Designing a minibinder for a Lysobacter DUF4265 protein

The target, a DUF4265 domain-containing protein from Lysobacter: MSSTPDHVKIYFKLDQDEEGYPPVDWESLWAVPANGNEYVLDNTPFYALGVSSGDTVSAASINDRMVFSAVTKLGGHSTIRVIAFEESIVPEIRESLTKLGCTSELSNISTFFSIDIPPRAEYDDVINLLKLHATSGQIDYEESAIQH

The 88-residue starting binder: RRRYDDDDDDRPRRRRRGDDDDDEGVEFQRRFLARLLRKYAKRAGGPLMRIAVQLISMLRNSDLSLEDRKEVLRELEEVFRKIREALQ

Predicted starting complex, target first:
Amino acid sequence: MSSTPDHVKIYFKLDQDEEGYPPVDWESLWAVPANGNEYVLDNTPFYALGVSSGDTVSAASINDRMVFSAVTKLGGHSTIRVIAFEESIVPEIRESLTKLGCTSELSNISTFFSIDIPPRAEYDDVINLLKLHATSGQIDYEESAIQH
Amino acid sequence: RRRYDDDDDDRPRRRRRGDDDDDEGVEFQRRFLARLLRKYAKRAGGPLMRIAVQLISMLRNSDLSLEDRKEVLRELEEVFRKIREALQ
């Protein structure tokens, strides 16, 4: 039978630093309504800190946008963002992450992606993979939400 | 997953490759690495940090050609590799 889940966008205000990072001042994530003003995030942030796919968040309507207020329940996913110094290495790393049970999302910058590390994935295996590529000078990365 | 494609309706569409794309990529990497440098600054000091600050400053200079900025970025990438090694 057809199911069209009611997804909404939750908007996260970003604090741009003096260098202009992140390059946008808002990020939207898809979420599924839960109870009242709570929503379960259903994709992985590129820029928002301290939240992951699978987290429950509260949000309120402000100027016709659902704006993030707080994390109300952790979903157990960790989030890492990766900058590659050459785009040619990105598919290899993303395939290795898939073999570790993770998903990843490409941004509009071909060398920048985010990793969703679900609760059942081995966090140390993901870190060891990323360290291998970082020590060879191919990437750097930032742990933006650790729930492992 | 059908409802979570790589692009959604409000994300920027991928642009064709060209000089504008390379400039955007270098500028993004400069901004990202400058942010990471602040994160490392309290844990690693001394010469590597000073070199990284100088290279980031050079990348802010719009007088450099794209090719020169890419070369500076390669030097910055190597410095970050060394910083991460020192922090292990």
């Amino acid at each position: 039978m057809s199911s069209t889940p009611d997804h909404v966008k939750i908007y996260f205000k970003l604090d741009q630093d003096e260098e202009g990072y992140p390059p946008v001042d808002w990020e939207s994530l898809w979420a599924v309504p839960a109870n009242g003003n709570e929503y379960v995030l259903d994709n992985t942030p590129f820029y928002a800190l301290g939240v992951s796919s699978g987290d429950t968040v509260s949000a309120a309507s402000i100027n016709d946008r659902m704006v993030f207020s707080a994390v109300t329940k952790l979903g157990g996913h960790s989030t890492i963002r990766v900058i590659a110094f050459e785009e040619s290495i990105v598919p290899e790393i993303r395939e290795s992450l898939t073999k570790l049970g993770c998903t990843s999302e490409l941004s509009n910058i071909s060398t920048f992606f985010s990793i969703d590390i679900p609760p059942r994935a081995e966090y140390d295996d993901v870190i060891n993979l990323l360290k291998l590529h970082a020590t060879s000078g191919q990437i750097d990365y930032e742990e933006s939400a650790i729930q492992h | 997953r059908r409802r979570y494609d790589d692009d959604d309706d409000d994300r920027p569409r991928r642009r064709r490759r060209g000089d504008d794309d390379d400039d955007e990529g270098v500028e993004f990497q400069r901004r990202f690495l400058a942010r990471l440098l602040r994160k490392y600054a309290k844990r690693a000091g001394g010469p590597l940090m000073r070199i990284a600050v100088q290279l980031i400053s050079m990348l802010r200079n719009s007088d450099l050609s794209l090719e020169d900025r890419k070369e500076v970025l390669r030097e910055l990438e190597e410095v970050f590799r060394k910083i991460r090694e020192a922090l292990q």

The site combines nonpolar target residues (Tyr21, Ile83, Phe85, Phe112) with acidic ones (Glu19, Asp140, Glu142). Binder helix 2 initially lies across them, with helix 4 alongside. All structures and effects on binding here are computed predictions, not measurements. Each candidate is made from and compared with the incumbent, the best design so far.

1. Problem: In helix 2, Phe28 packs against target Tyr21, Pro23, Tyr47, Ile83, Ile109 and Phe112, while Arg35 forms a salt bridge with target Glu142. What does p.Phe28Met/p.Arg35Ile do? Solution: The pair is computed to be unfavorable, with no reliable placement of the binder. Losing the ring, the charge or both may be responsible.

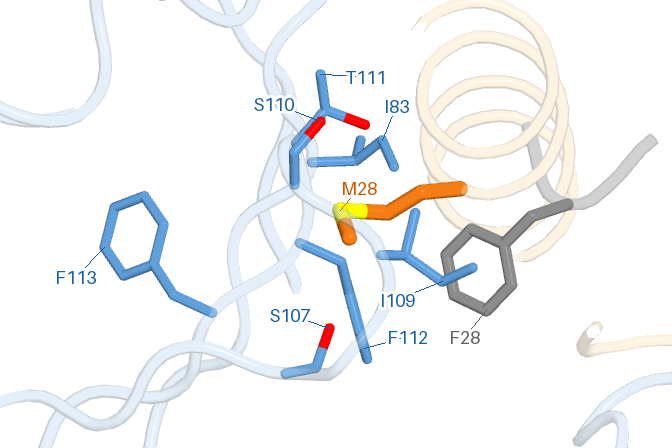
p.Phe28Met near target Ile83, Ile109 and Phe112, with the old side chain gray, the new one orange and target residues blue. Here and below, any dashes link polar atoms that lie close in one sampled model; the description keeps to bonds found in a majority of the models.

2. Problem: Also in helix 2, Arg30 pairs with target Glu19, and Phe32 rests on target Tyr21, Arg81, Ile83 and Phe112. How does p.Arg30Gly/p.Phe32Ser fare? Solution: It is computed to be unfavorable, and the docking becomes uncertain. Such small residues probably sacrifice both charge pairing and packing, and glycine can weaken a helix.

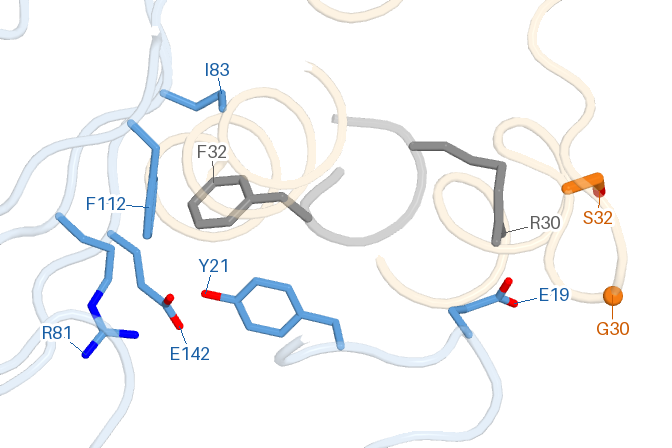
p.Arg30Gly/p.Phe32Ser with target Glu19, Tyr21 and Phe112.

3. Problem: Arg3 in helix 1 has no steady partner, and loop residue Asp10 pairs with target Lys9. What follows from p.Arg3Val/p.Asp10Gln? Solution: The computed effect is neutral, so the incumbent stays. The binder shifts, Val3 packs against target Tyr11 and Trp26, and Gln10 loses the salt bridge. Gains and losses may cancel.

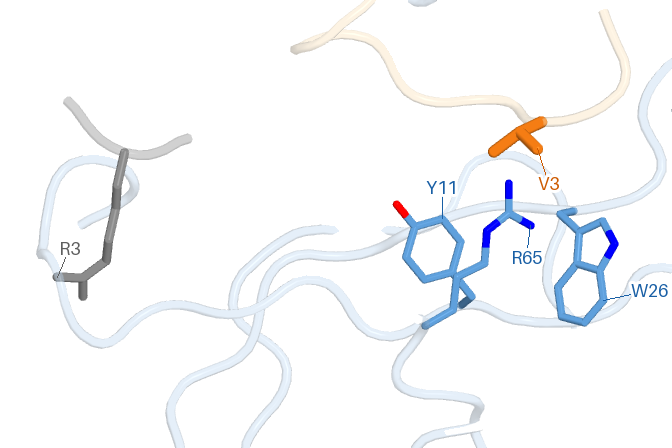
p.Arg3Val near target Tyr11 and Trp26.

4. Problem: Asp6 in helix 1 makes no lasting contact, while Ala34 in helix 2 touches target Glu19. What about p.Asp6Asn/p.Ala34Gln? Solution: These changes are computed to be unfavorable and yield no dependable complex. Glutamine might crowd the Glu19 loop, but neither change is tested alone.

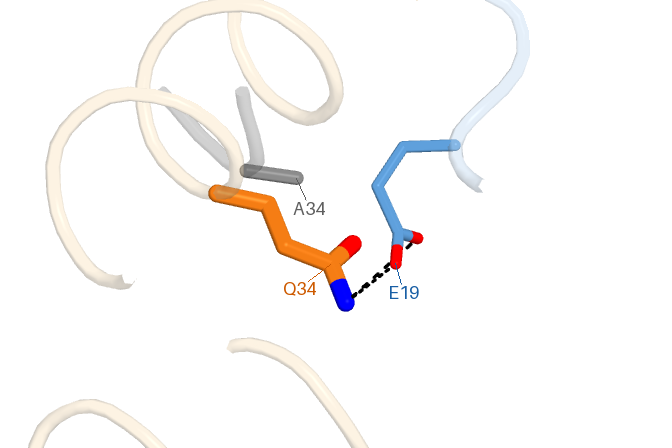
p.Ala34Gln beside target Glu19.

5. Problem: Leu36 in helix 2 lies against target Asp140 and Glu142. What is the effect of p.Leu36Phe? Solution: Phenylalanine is computed to be unfavorable, leaving the binding arrangement unresolved. The space beside this target strand may suit leucine's shape better than a rigid ring.

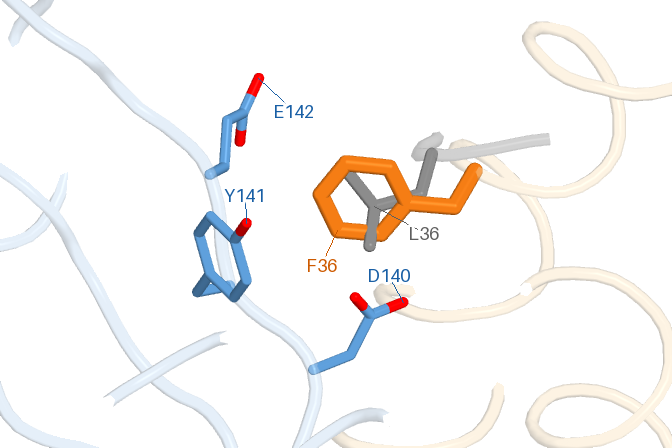
p.Leu36Phe with target Asp140, Tyr141 and Glu142.

6. Problem: Phe28 sits among the target's nonpolar side chains, including Tyr21, Ile109 and Phe112. What does p.Phe28His do? Solution: It is computed to be favorable and becomes the incumbent. In a shifted pose, His28 still packs against those three and hydrogen-bonds to target Tyr21, while binder Phe32 reaches target Tyr141. A ring that also offers a polar bond seems to suit this spot.

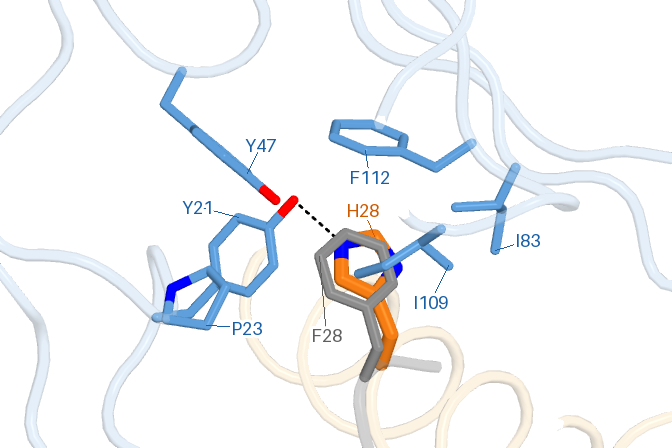
p.Phe28His among target Tyr21, Ile109 and Phe112.

7. Problem: Leu36 now packs against target Glu142. How does p.Leu36Arg compare? Solution: Arginine is computed to be strongly unfavorable, and no convincing pose emerges. Despite the nearby acids, fit apparently matters more here than opposite charge.

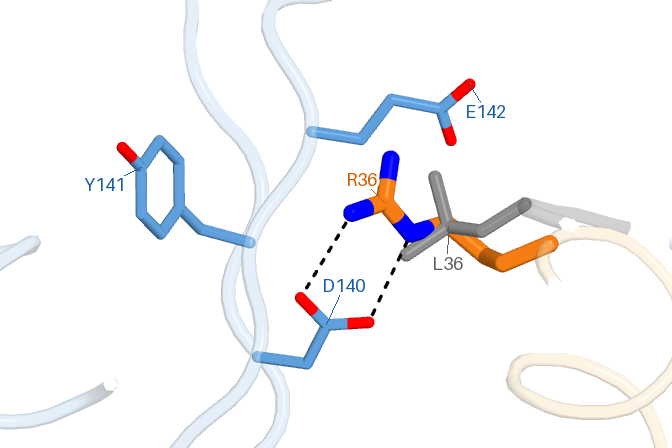
p.Leu36Arg with target Asp140, Tyr141 and Glu142.

8. Problem: In helix 4, Glu77 touches target Phe85 and Asp140, whose negative charge it shares, while Glu85 has no regular partner. What comes of p.Glu77Val/p.Glu85Val? Solution: The pair is computed to be strongly favorable and is carried forward. The binder repositions, with Val77 against target Phe85 and Val85 against target Thr135. Relieved repulsion and added nonpolar packing are plausible causes, though the two changes cannot be separated.

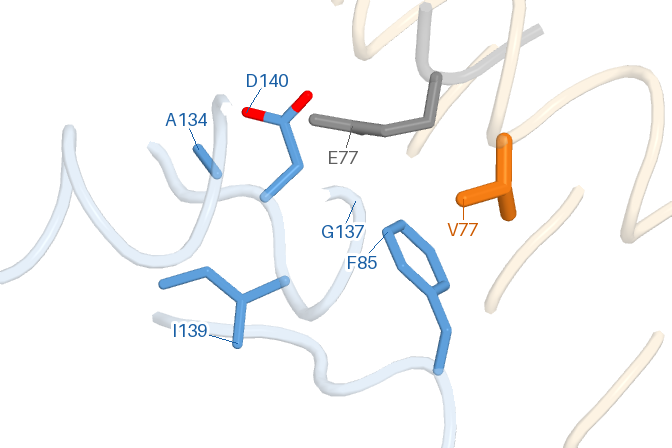
p.Glu77Val near target Phe85 and Asp140.

9. Problem: Tyr4 in helix 1 packs against target Trp30, and His28 now hydrogen-bonds to target Tyr21 and Tyr47. What happens with p.Tyr4Met/p.His28Lys? Solution: The result is computed to be unfavorable. The pose moves, Met4 has no steady contact, and Lys28 keeps only target Pro23 and Ile109. Either lost ring, with its hydrogen bonding, could account for this.

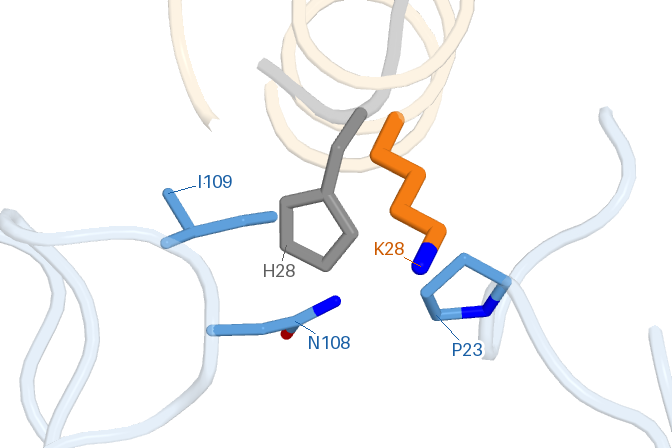
p.His28Lys near target Pro23 and Ile109.

10. Problem: Leu73 in helix 4 has no consistent contact with the target. What does p.Leu73Tyr bring? Solution: Tyrosine is computed to be strongly unfavorable. It only grazes target Phe85, and binder Arg11 and Arg31 each lose a hydrogen bond to the target backbone. These contacts do not explain so large a drop.

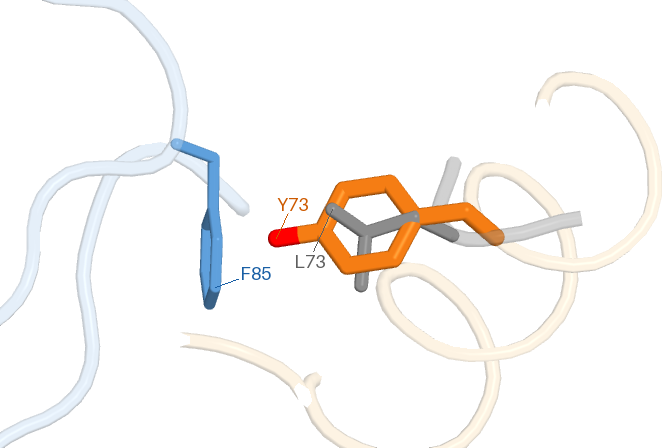
p.Leu73Tyr beside target Phe85.

11. Problem: In helix 2, Gln29 touches target Ile83 and bonds to the backbone of target Ala84, while Arg31 bonds to the backbone of target Glu19 and Gly20. How does p.Gln29Ala/p.Arg31Lys fare? Solution: Computed to be favorable, this candidate replaces the incumbent. Those bonds vanish, Ala29 just brushes target Ile83, and Lys31 packs against target Glu19 and Tyr21. Binder Asp9 gains a salt bridge to target Lys9 as binder Asp10 loses one. The contacts give no clear reason for the gain.

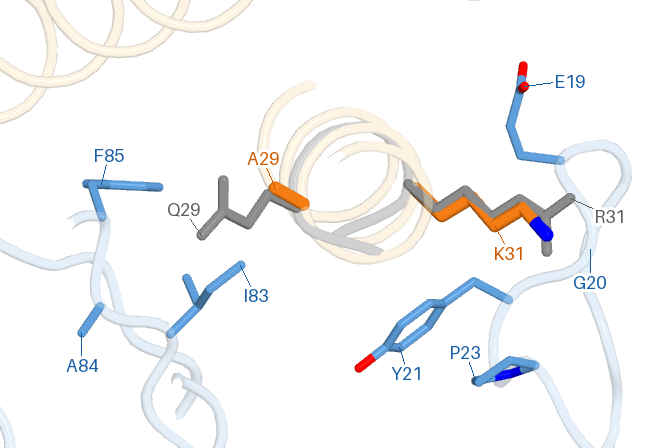
p.Gln29Ala/p.Arg31Lys with target Glu19, Tyr21 and Ile83.

12. Problem: Arg84 in helix 4 pairs with target Asp140, hydrogen-bonds to target Tyr141 and touches target Ala134. What is the effect of p.Arg84Leu? Solution: Leucine is computed to be unfavorable. It retains only the Ala134 contact, which suggests that arginine's charged, hydrogen-bonding tip matters here.

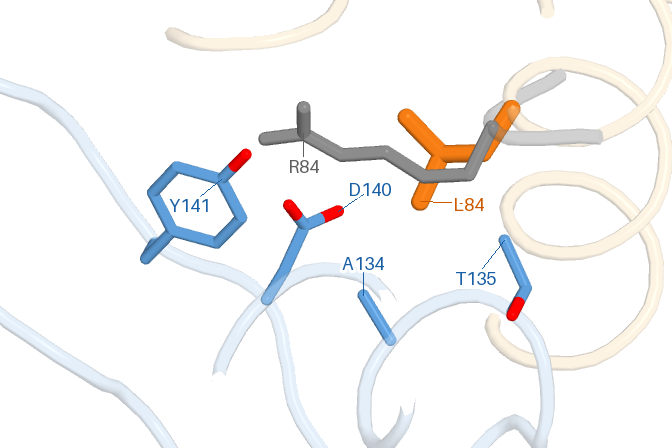
p.Arg84Leu near target Ala134, Asp140 and Tyr141.

13. Problem: Loop residue Arg17 pairs with target Glu87, and Phe32 nestles among target Tyr21, Arg81, Ile83, Phe112 and Tyr141. What about p.Arg17Lys/p.Phe32Trp? Solution: The pair is computed to be roughly neutral and is not kept. Lys17 loses the salt bridge, while Trp32 preserves the packing and adds a hydrogen bond to target Asp140. The pocket seems to accept a larger aromatic, though opposing effects may cancel.

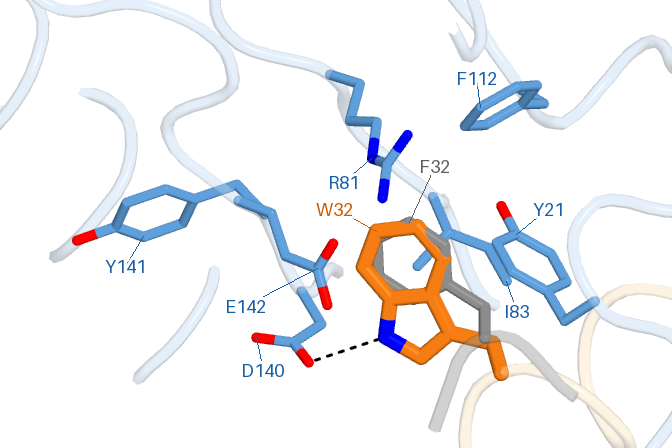
p.Phe32Trp among target Tyr21, Phe112 and Asp140.

14. Problem: Lys31 rests on target Glu19 and Tyr21, and Leu36 on target Asp140 and Glu142. What follows from p.Lys31Glu/p.Leu36Ile? Solution: Together they are computed to be strongly unfavorable, with no trustworthy docking. Glu31 may repel target Glu19, and isoleucine, branched close to the backbone, may fit poorly where leucine sits.

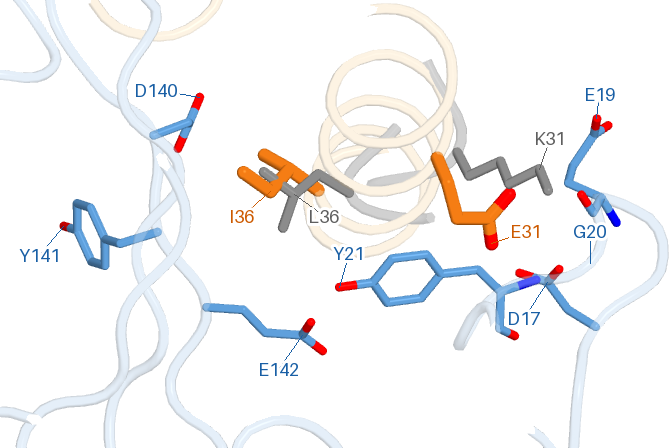
p.Lys31Glu/p.Leu36Ile with target Glu19, Tyr21, Asp140 and Glu142.

15. Problem: Arg1, at the binder's tip, makes no lasting target contact. What does p.Arg1Lys do? Solution: The computed outcome is essentially unchanged, and the incumbent remains. Lys1 finds no partner either, as might be expected for a charge-preserving change outside the interface.

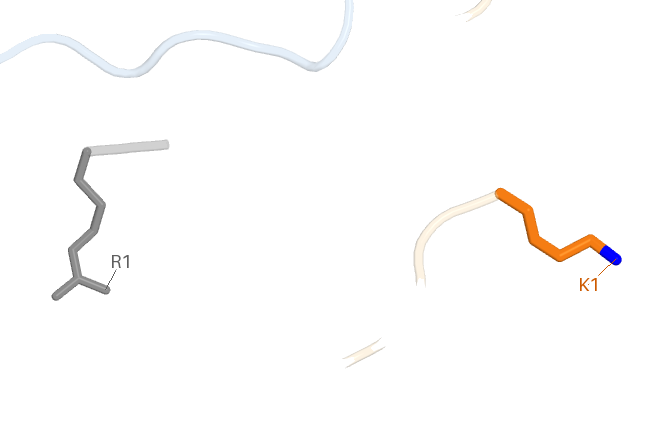
p.Arg1Lys, with no target residue close enough to draw.

16. Problem: Loop residue Arg15 lightly touches target Asn108, and Phe32 occupies the pocket lined by target Tyr21, Ile83 and Phe112. How does p.Arg15Ala/p.Phe32Arg compare? Solution: It is computed to be strongly unfavorable. The binder shifts and Ala15 has no partner. Arg32 pairs with target Glu142 but loses target Arg81, Phe112 and Tyr141. A salt bridge probably cannot replace aromatic packing here, although the loop change may contribute.

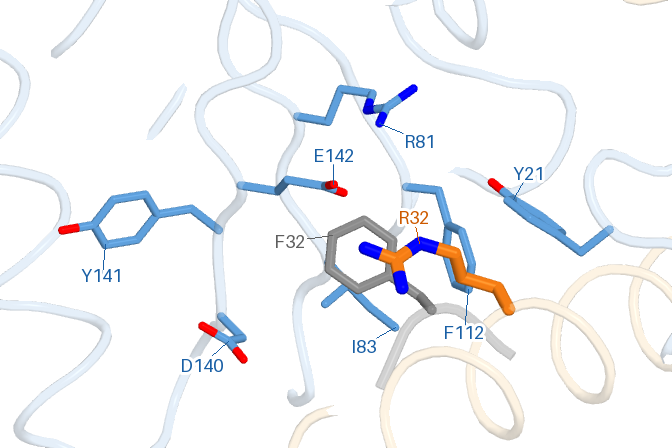
p.Phe32Arg among target Tyr21, Phe112 and Glu142.

17. Problem: Loop residue Asp10 now has no steady partner. What comes of p.Asp10Pro? Solution: Proline is computed to be neutral and is not adopted. It makes no lasting contact, and binder Asp9 loses its salt bridge to target Lys9, suggesting that this pairing contributes little.

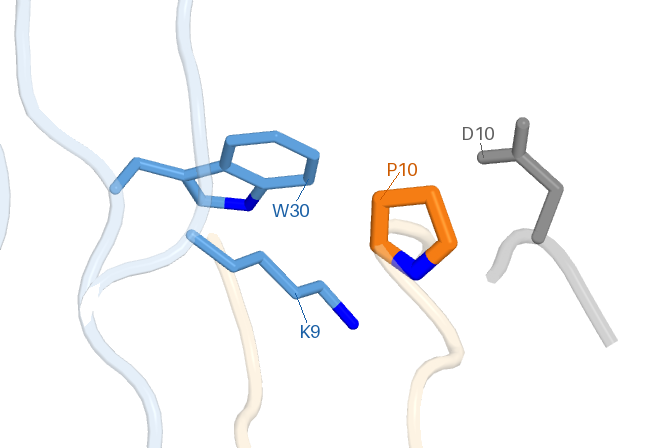
p.Asp10Pro near target Lys9 and Trp30.

The best design overall is candidate 11, computed to be far more favorable than the start, with a confidently predicted interface. It carries p.Phe28His/p.Gln29Ala/p.Arg31Lys/p.Glu77Val/p.Glu85Val.

Its sequence: RRRYDDDDDDRPRRRRRGDDDDDEGVEHARKFLARLLRKYAKRAGGPLMRIAVQLISMLRNSDLSLEDRKEVLRELVEVFRKIRVALQ

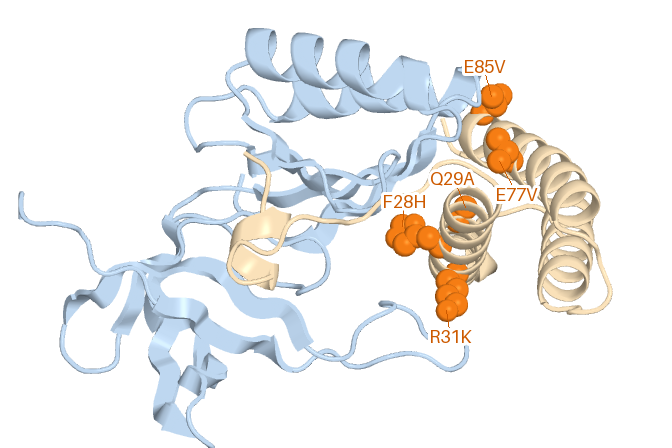
The final complex, with the target pale blue, the binder pale orange and side chains that differ from the start as orange spheres.

What does this target want from a binder? The predictions favor an interface carried by helices 2 and 4. In helix 2, they favor histidine at 28 to bond with target Tyr21, an aromatic at 32 beside target Ile83 and Phe112, and leucine at 36. Positive side chains at 30, 31 and 35 face target Glu19 and Glu142, though these are tested only in paired changes, as is Ala29. In helix 4, the predictions favor valines at 77 and 85, taken together, against target Phe85 and Thr135, and arginine at 84 for target Asp140 and Tyr141.

The predictions argue against replacing Leu36, putting tyrosine at 73 or leucine at 84, and, less certainly, removing the rings at 28 and 32 or placing acids beside target Glu19 and Asp140. Binder positions 1 and 10 appear tolerant of the changes tried.